# Fitting a minibinder to a four-helix bundle

How do you cover a greasy patch that lies among charges? On this four-helix bundle protein from a Gemmatimonadaceae bacterium, leucine, methionine and tyrosine sit beside lysine, arginine and glutamate. A binder must bury nonpolar surface without leaving polar groups stranded.

Target sequence: MADFKKLLVWQKAHATALDAHRIGGRIRGANHSTLRHQIIKSAMSVPANIVEGSGHQSAREFSRFLRMALNSTTELEYQILTAKDLRVLPESGSLTLLSQIIEVRKMIYGLMRYLSSRAAAGEKPENPRATRLN

Starting binder, 89 residues: MSLIDRLIKALAKSQGKTVEEVEALILSGGEFADAISLIGFIDPDKLENLSDSQLERFAKKIIDYVKKNKDKIDSFDSEEILDKFLKSV

Every structure and binding effect described here is predicted by computation, not measured. Each mutant is built from the best design so far and compared with it. Changed residues are always the binder's, and the residues they touch are the target's.

## 1. p.Asp34Tyr/p.Asn69Met

Asp34, in helix 3, lies against Leu8 and hydrogen-bonds to its backbone; Asn69, in helix 5, only grazes Leu8. Does this pair improve predicted binding, or is it a liability?

It's a serious liability, and the mutant cannot be placed reliably on the target. A small carboxylate suits a backbone NH, and tyrosine may be a poor substitute, though Met69 could share the blame.

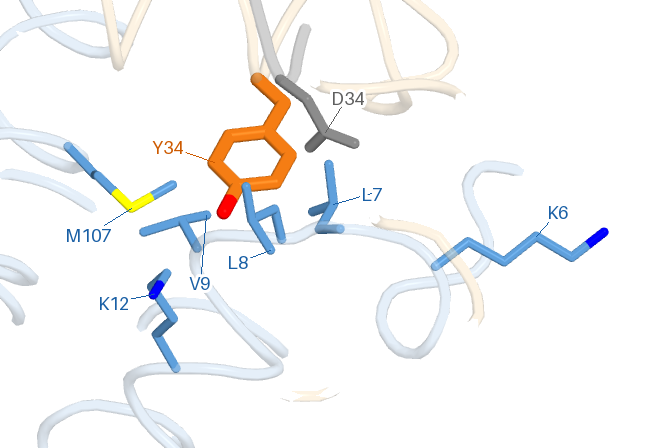
p.Asp34Tyr laid onto the earlier pose near Leu8 and Met107, with the old side chain gray, the new one orange and target residues blue. In every panel, a dashed line is a polar contact in that particular model; the discussion ignores those that don't recur across predictions.

## 2. p.Leu27Arg/p.Ser37Met/p.Phe41Glu/p.Lys70Asp

In helix 3, Ser37 hydrogen-bonds to the Met107 backbone, and Phe41 covers Glu103, Lys106 and Met107. Leu27 (helix 2) brushes Ala2, Gln57 and Leu115; Lys70 (a loop) brushes Gln11. Is predicted binding up, down or flat?

Far down, with no trustworthy arrangement of the complex. Losing a hydroxyl and putting a negative charge near Glu103 are both plausible causes.

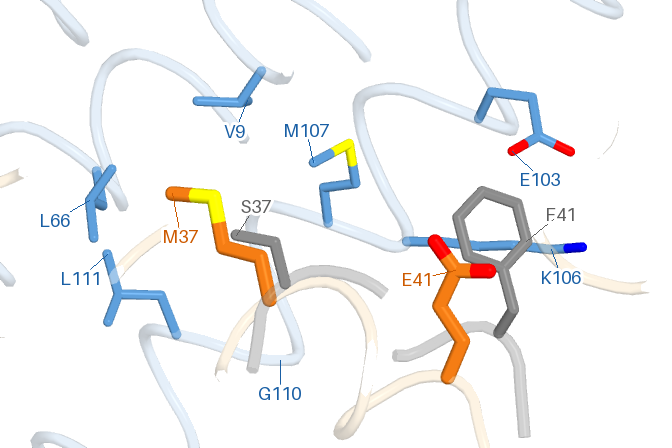
p.Ser37Met/p.Phe41Glu with the target's Glu103, Lys106 and Met107.

## 3. p.Asp5Ile/p.Phe76Thr

Asp5, in helix 1, forms a salt bridge with Arg118, while Phe76, in helix 6, rests on Gln100. How do these changes alter the modelled interaction?

It is greatly diminished. Ile5 finds no lasting partner, Thr76 only skims Glu103, and the binder's Ile4 leaves Arg113. Isoleucine cannot pair with a charge, so the broken salt bridge is a reasonable suspect.

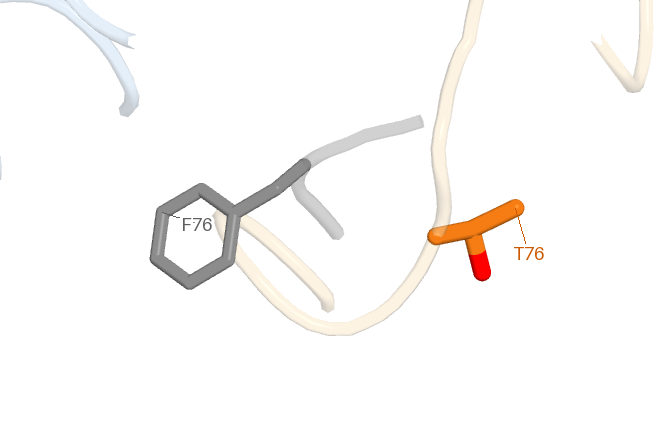
p.Phe76Thr, with the old binder laid onto the new pose and no target residue near enough to draw.

## 4. p.Ile36Asn/p.Ser37Ala

Ile36, in helix 3, sits against Leu111 and Tyr114, and its neighbor Ser37 bonds to the Met107 backbone. Is predicted binding gained or reduced?

Sharply reduced, and no dependable binding mode emerges. The pair puts a polar amide where nonpolar surfaces meet and removes a hydrogen-bonding hydroxyl; either could be costly.

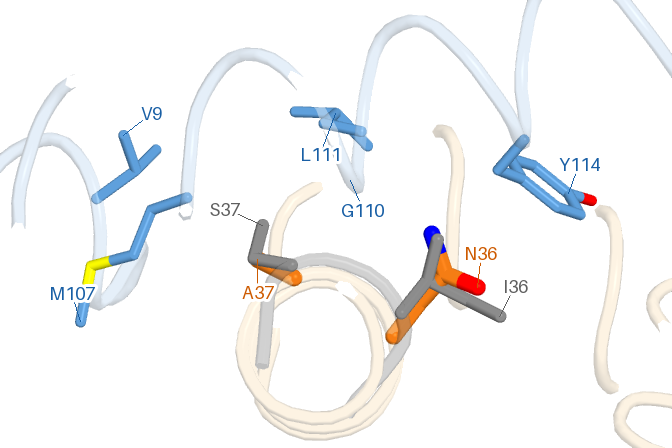
p.Ile36Asn/p.Ser37Ala with the target's Met107, Leu111 and Tyr114.

## 5. p.Ser75Leu/p.Phe76Ser

In helix 6, the backbone of Ser75 hydrogen-bonds to Lys12, and Phe76 leans on Gln100. Is predicted binding lower or higher afterward?

Higher, and this becomes the best design so far. Leu75 nestles against Lys12, Glu103 and Met107, the Ser76 backbone bonds to Glu103, and the binder's Ile73 settles on Leu8. Leucine probably buries the methionine and the carbon stems of the two charged residues, although the changes are not tested separately.

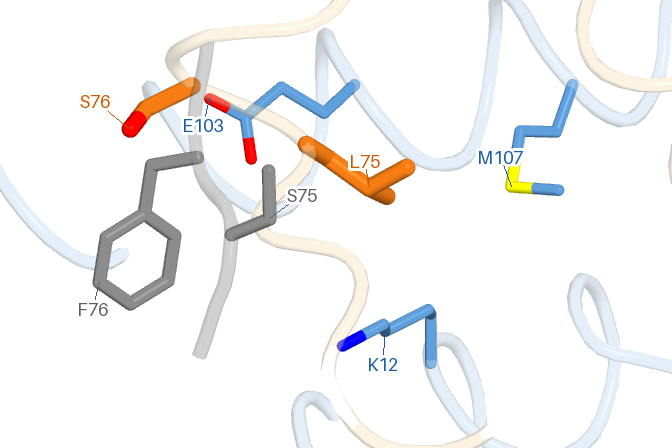
p.Ser75Leu/p.Phe76Ser by Lys12, Glu103 and Met107, with the old binder laid onto the new pose.

## 6. p.Ile26Gln/p.Leu38Ala/p.Pro44Lys/p.Leu75Ile

Ile26, in helix 2, contacts Tyr114, and Leu75 meets Lys12, Glu103 and Met107. Leu38 (helix 3) lightly touches Leu8 and Met107, as Pro44 (helix 4) does Arg113. How would these changes affect the predicted interaction?

They would weaken it severely, leaving the binder's placement uncertain. Three hydrophobic contacts turn polar, shrink or change shape, and a positive charge arrives near Arg113. No single cause can be picked out.

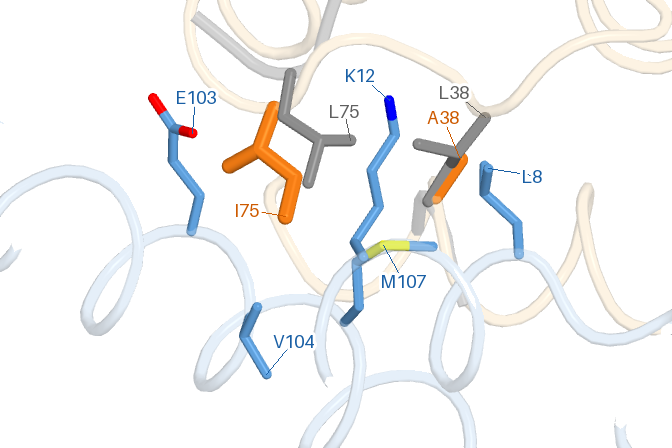
p.Leu38Ala/p.Leu75Ile laid onto the earlier pose near Leu8, Lys12 and Met107.

## 7. p.Asp34His/p.Ile36Phe

Asp34 holds the Leu8 backbone, and Ile36 lies on Leu111 and Tyr114. Are two rings in helix 3 predicted to be an improvement or a liability?

A large liability. Phe36 keeps the same partners, while His34 touches Leu7 and Leu8 and hydrogen-bonds to the Lys6 backbone instead. Suspicion falls on the lost bond to Leu8, which the new one may not replace.

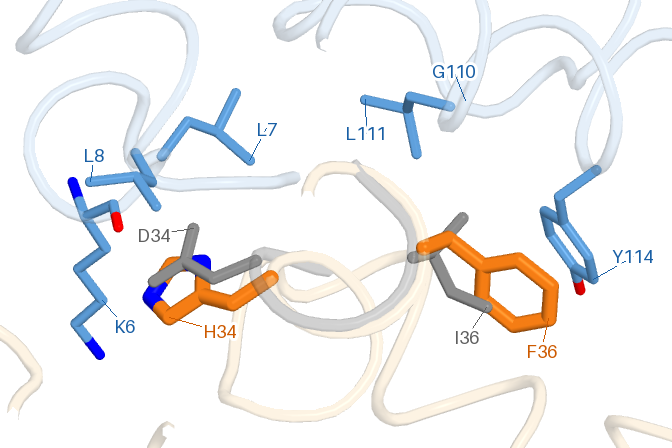
p.Asp34His/p.Ile36Phe with the target's Lys6, Leu8, Leu111 and Tyr114.

## 8. p.Gly29Ala/p.Asp71Ser

Both positions are in loops: Gly29 skirts Ala2, Lys6 and Leu7, and Asp71 has no regular partner. Up, down or flat for predicted binding?

Down, a long way. Ala29 presses on Ala2 and Leu7, Ser71 grazes Gln11, and the binder's Leu27 reaches Ala59, but its Glu79 loses a salt bridge to Lys106. Perhaps the loop needs glycine's backbone freedom more than extra contact.

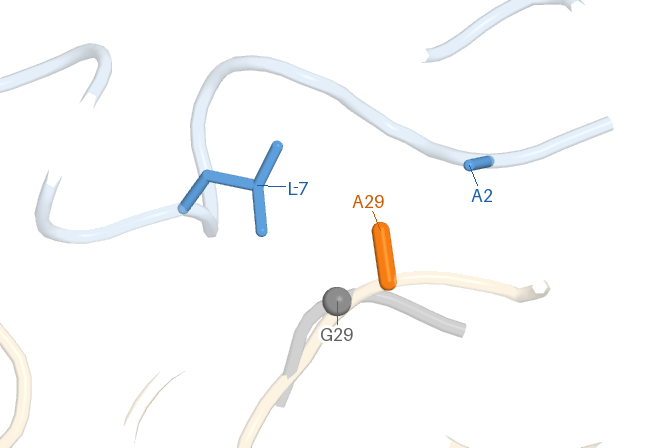
p.Gly29Ala with the target's Ala2 and Leu7.

## 9. p.Phe41Gln/p.Ser76His

Phe41 spans Glu103, Lys106 and Met107, and Ser76 bonds to Glu103 through its backbone. What happens to the modelled interaction?

It is diminished. His76 preserves the backbone bond, but Gln41 retains only Met107. Although the binder's Leu27 gains Ala59 and its Leu38 gains Met107, they seem not to make up for the ring's broad nonpolar face.

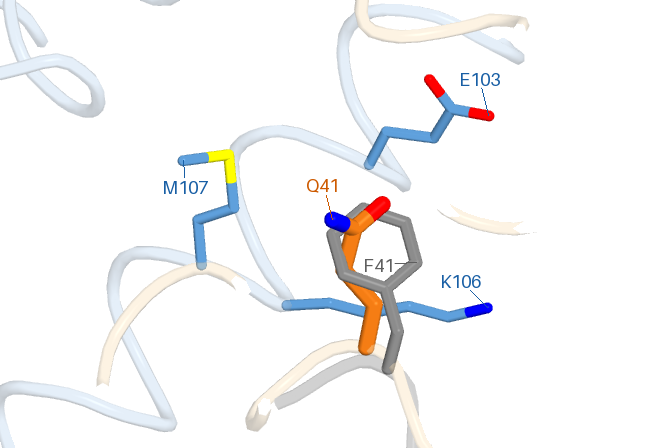
p.Phe41Gln with the target's Glu103, Lys106 and Met107.

## 10. p.Ile26Phe/p.Pro44Ser/p.Lys70Asp/p.Leu75Tyr

Ile26 rests on Tyr114, and Leu75 on Lys12, Glu103 and Met107. Pro44 and Lys70 just reach Arg113 and Leu8, respectively. Is binding expected to be gained or reduced?

Heavily reduced, despite new contacts. Phe26 adds Leu111 and Leu115, Ser44 hydrogen-bonds to Arg113, and Asp70 brushes Gln11. Tyr75 lies on Leu8 and Lys12 and bonds to Gln11, but abandons Glu103 and Met107, while the binder's Ile73 loses its backbone bond to Lys12. The rings may be too bulky for these positions.

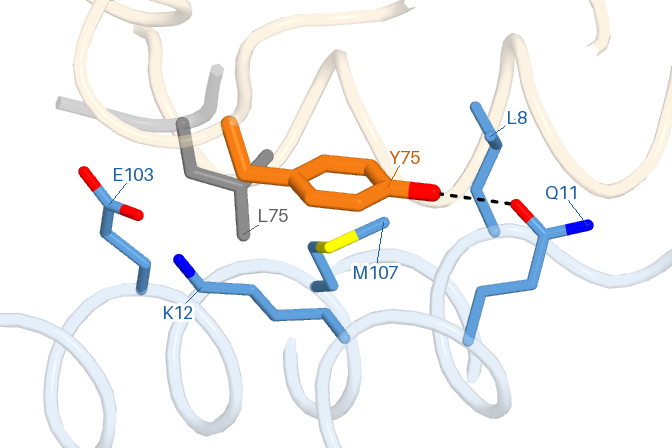
p.Leu75Tyr among the target's Leu8, Gln11, Lys12, Glu103 and Met107.

## 11. p.Ile26Val/p.Leu27Met/p.Ser28Ala/p.Ile36Phe

In helix 2, Ile26 meets Tyr114, Leu27 grazes Ala2 and Leu115, and Ser28 grazes Ala2, Asp3 and Lys6. Ile36 covers Leu111 and Tyr114. Is predicted binding lower or higher?

Higher, so all four changes pass into the best design so far. Val26 and Phe36 keep their predecessors' partners, Ala28 stays peripheral, and Met27 extends loosely toward His56 through Ala59 and Phe62. Elsewhere in the binder, Ile8 gains Arg118 and Ser37 recovers its bond to the Met107 backbone, while Glu23 loses its bond to Tyr114.

A smaller residue at 26 may make room for the ring at 36, though no change can claim sole credit. Phe36 is evidently tolerable here, which points further toward His34 in mutant 7.

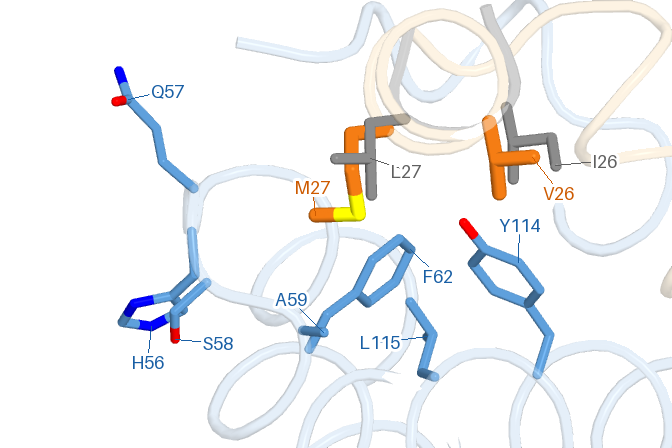
p.Ile26Val/p.Leu27Met with the target's His56 through Ala59, Phe62, Tyr114 and Leu115.

## 12. p.Asp34His/p.Ser37Ala

Asp34 and Ser37 tie helix 3 to the backbone at Leu8 and Met107. How would replacing both change the predicted interaction?

It would weaken it greatly. His34 still touches Leu8, Ala37 meets Met107 and Leu111, and the binder's Met27 gains Leu115, but both hydrogen bonds disappear. Nonpolar contact probably cannot pay for backbone groups left unpaired.

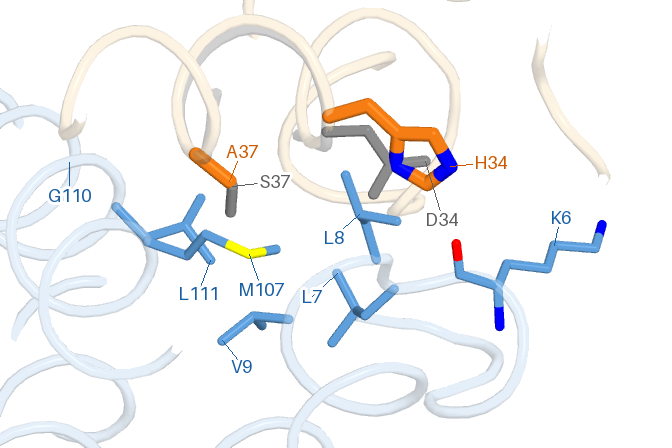
p.Asp34His/p.Ser37Ala with the target's Leu8, Met107 and Leu111.

## 13. p.Asp34His/p.Ile39Leu

Asp34 bonds to the Leu8 backbone, while Ile39, also in helix 3, hardly reaches Arg113. Does this pair improve predicted binding, or is it a liability?

It's a liability. His34 lies against Leu7 and Leu8 without a hydrogen bond, and the Leu39 backbone bonds to Arg113. The binder's Ser37 loses its bond to Met107, and its Leu38 leaves Leu8. Giving up aspartate again seems the likeliest cause.

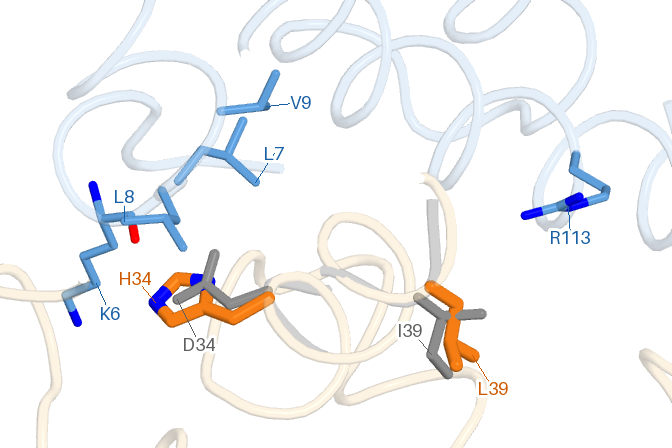
p.Asp34His/p.Ile39Leu with the target's Leu7, Leu8 and Arg113.

## 14. p.Gly29Glu/p.Ile42Trp

Gly29 passes close to Ala2, Lys6 and Leu7, and Ile42, in another loop, skims Arg113. Is predicted binding up, down or flat?

Steeply down. Neither new side chain holds a contact, and the binder's Ser37 loses its bond to Met107, though its Met27 gains Ser58 and Ala59. The contacts explain little, but a need for glycine would fit both this result and mutant 8.

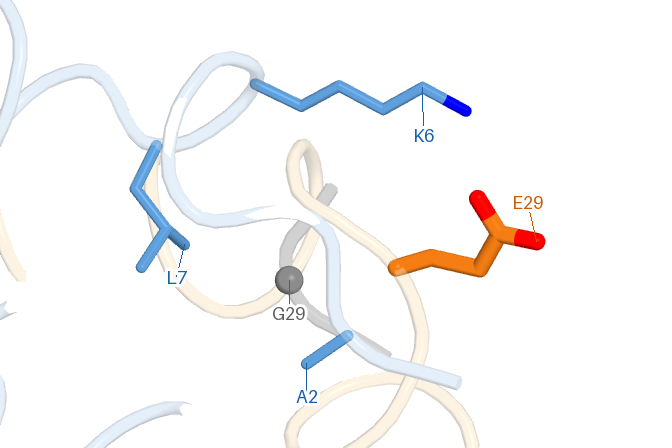
p.Gly29Glu with the target's Ala2, Lys6 and Leu7.

## 15. p.Val26Asn/p.Phe36Met

Val26 and Phe36 both lie on Tyr114, and Phe36 also meets Leu111. How is the modelled interaction altered?

It is much diminished. The binder shifts, neither new residue stays in contact, and its Ser37 and Glu79 lose their links to Met107 and Lys106. A polar amide and a flexible chain presumably make a poor seat for the tyrosine ring.

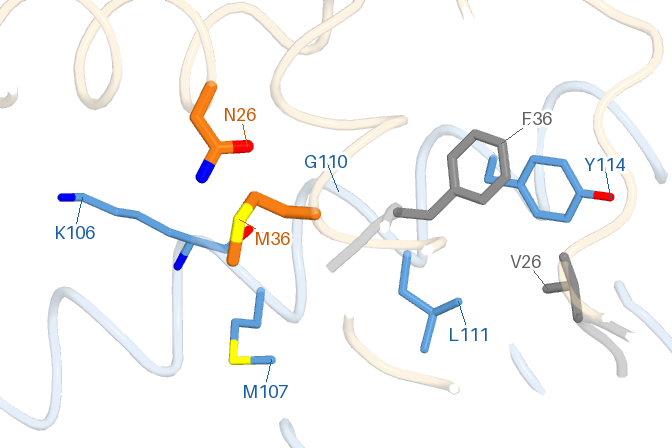
p.Val26Asn/p.Phe36Met with the target's Met107, Leu111 and Tyr114.

## 16. p.Ile4Gln/p.Leu75Ala

Ile4, in helix 1, contacts Tyr114 and Ser117; Leu75 fits against Lys12, Glu103 and Met107. Is predicted binding gained or reduced?

Reduced. Gln4 keeps both partners and adds Arg113. Ala75 still touches Glu103 and Met107, bonding to Glu103 through its backbone, but no longer reaches Lys12. The binder's Ile8 leaves Arg118, while its Met27 gains Ser58, Ala59 and Phe62. Both changes probably bury less nonpolar surface.

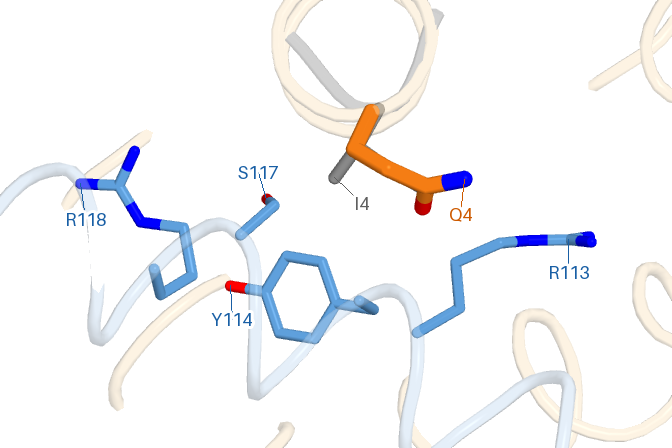
p.Ile4Gln with the target's Arg113, Tyr114, Ser117 and Arg118.

## What does this target want?

The best design overall is mutant 11, carrying p.Ile26Val/p.Leu27Met/p.Ser28Ala/p.Ile36Phe/p.Ser75Leu/p.Phe76Ser. It is predicted to bind far better than the starting design, and its interface is modelled with confidence.

Final binder: MSLIDRLIKALAKSQGKTVEEVEALVMAGGEFADAFSLIGFIDPDKLENLSDSQLERFAKKIIDYVKKNKDKIDLSDSEEILDKFLKSV

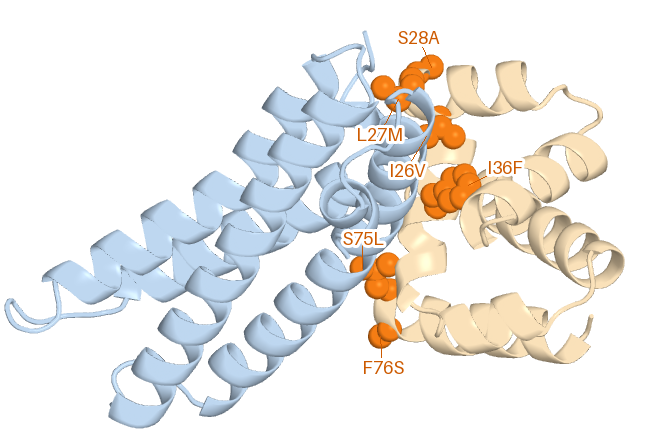
The final complex, with the target pale blue, the binder pale orange and side chains that differ from the start as orange spheres.

Every mutant combines changes, so preferences at single positions remain inferences. The predictions favor nonpolar cover for two target patches. Around Leu111 and Tyr114, the binder supplies Ile4, Ile8, a compact branched residue at 26, and phenylalanine or isoleucine at 36. Around Met107 and the stems of Lys12, Glu103 and Lys106, it supplies an aromatic ring at 41 and leucine at 75, with Leu38 and Ile73 on nearby Leu8.

They also favor small polar side chains facing the target's backbone: Asp34 for Leu8 and Ser37 for Met107. At the edges, the binder's acidic Asp5 and Glu23 pair with Arg118, and its Glu79 with Lys106.

On these predictions, avoid rings at binder position 34, losing the hydroxyl at 37, polar residues at 26, 36 or 41, and replacing Gly29 or Leu75. Additional contacts seem a poor trade when they cost a backbone hydrogen bond or a close nonpolar fit.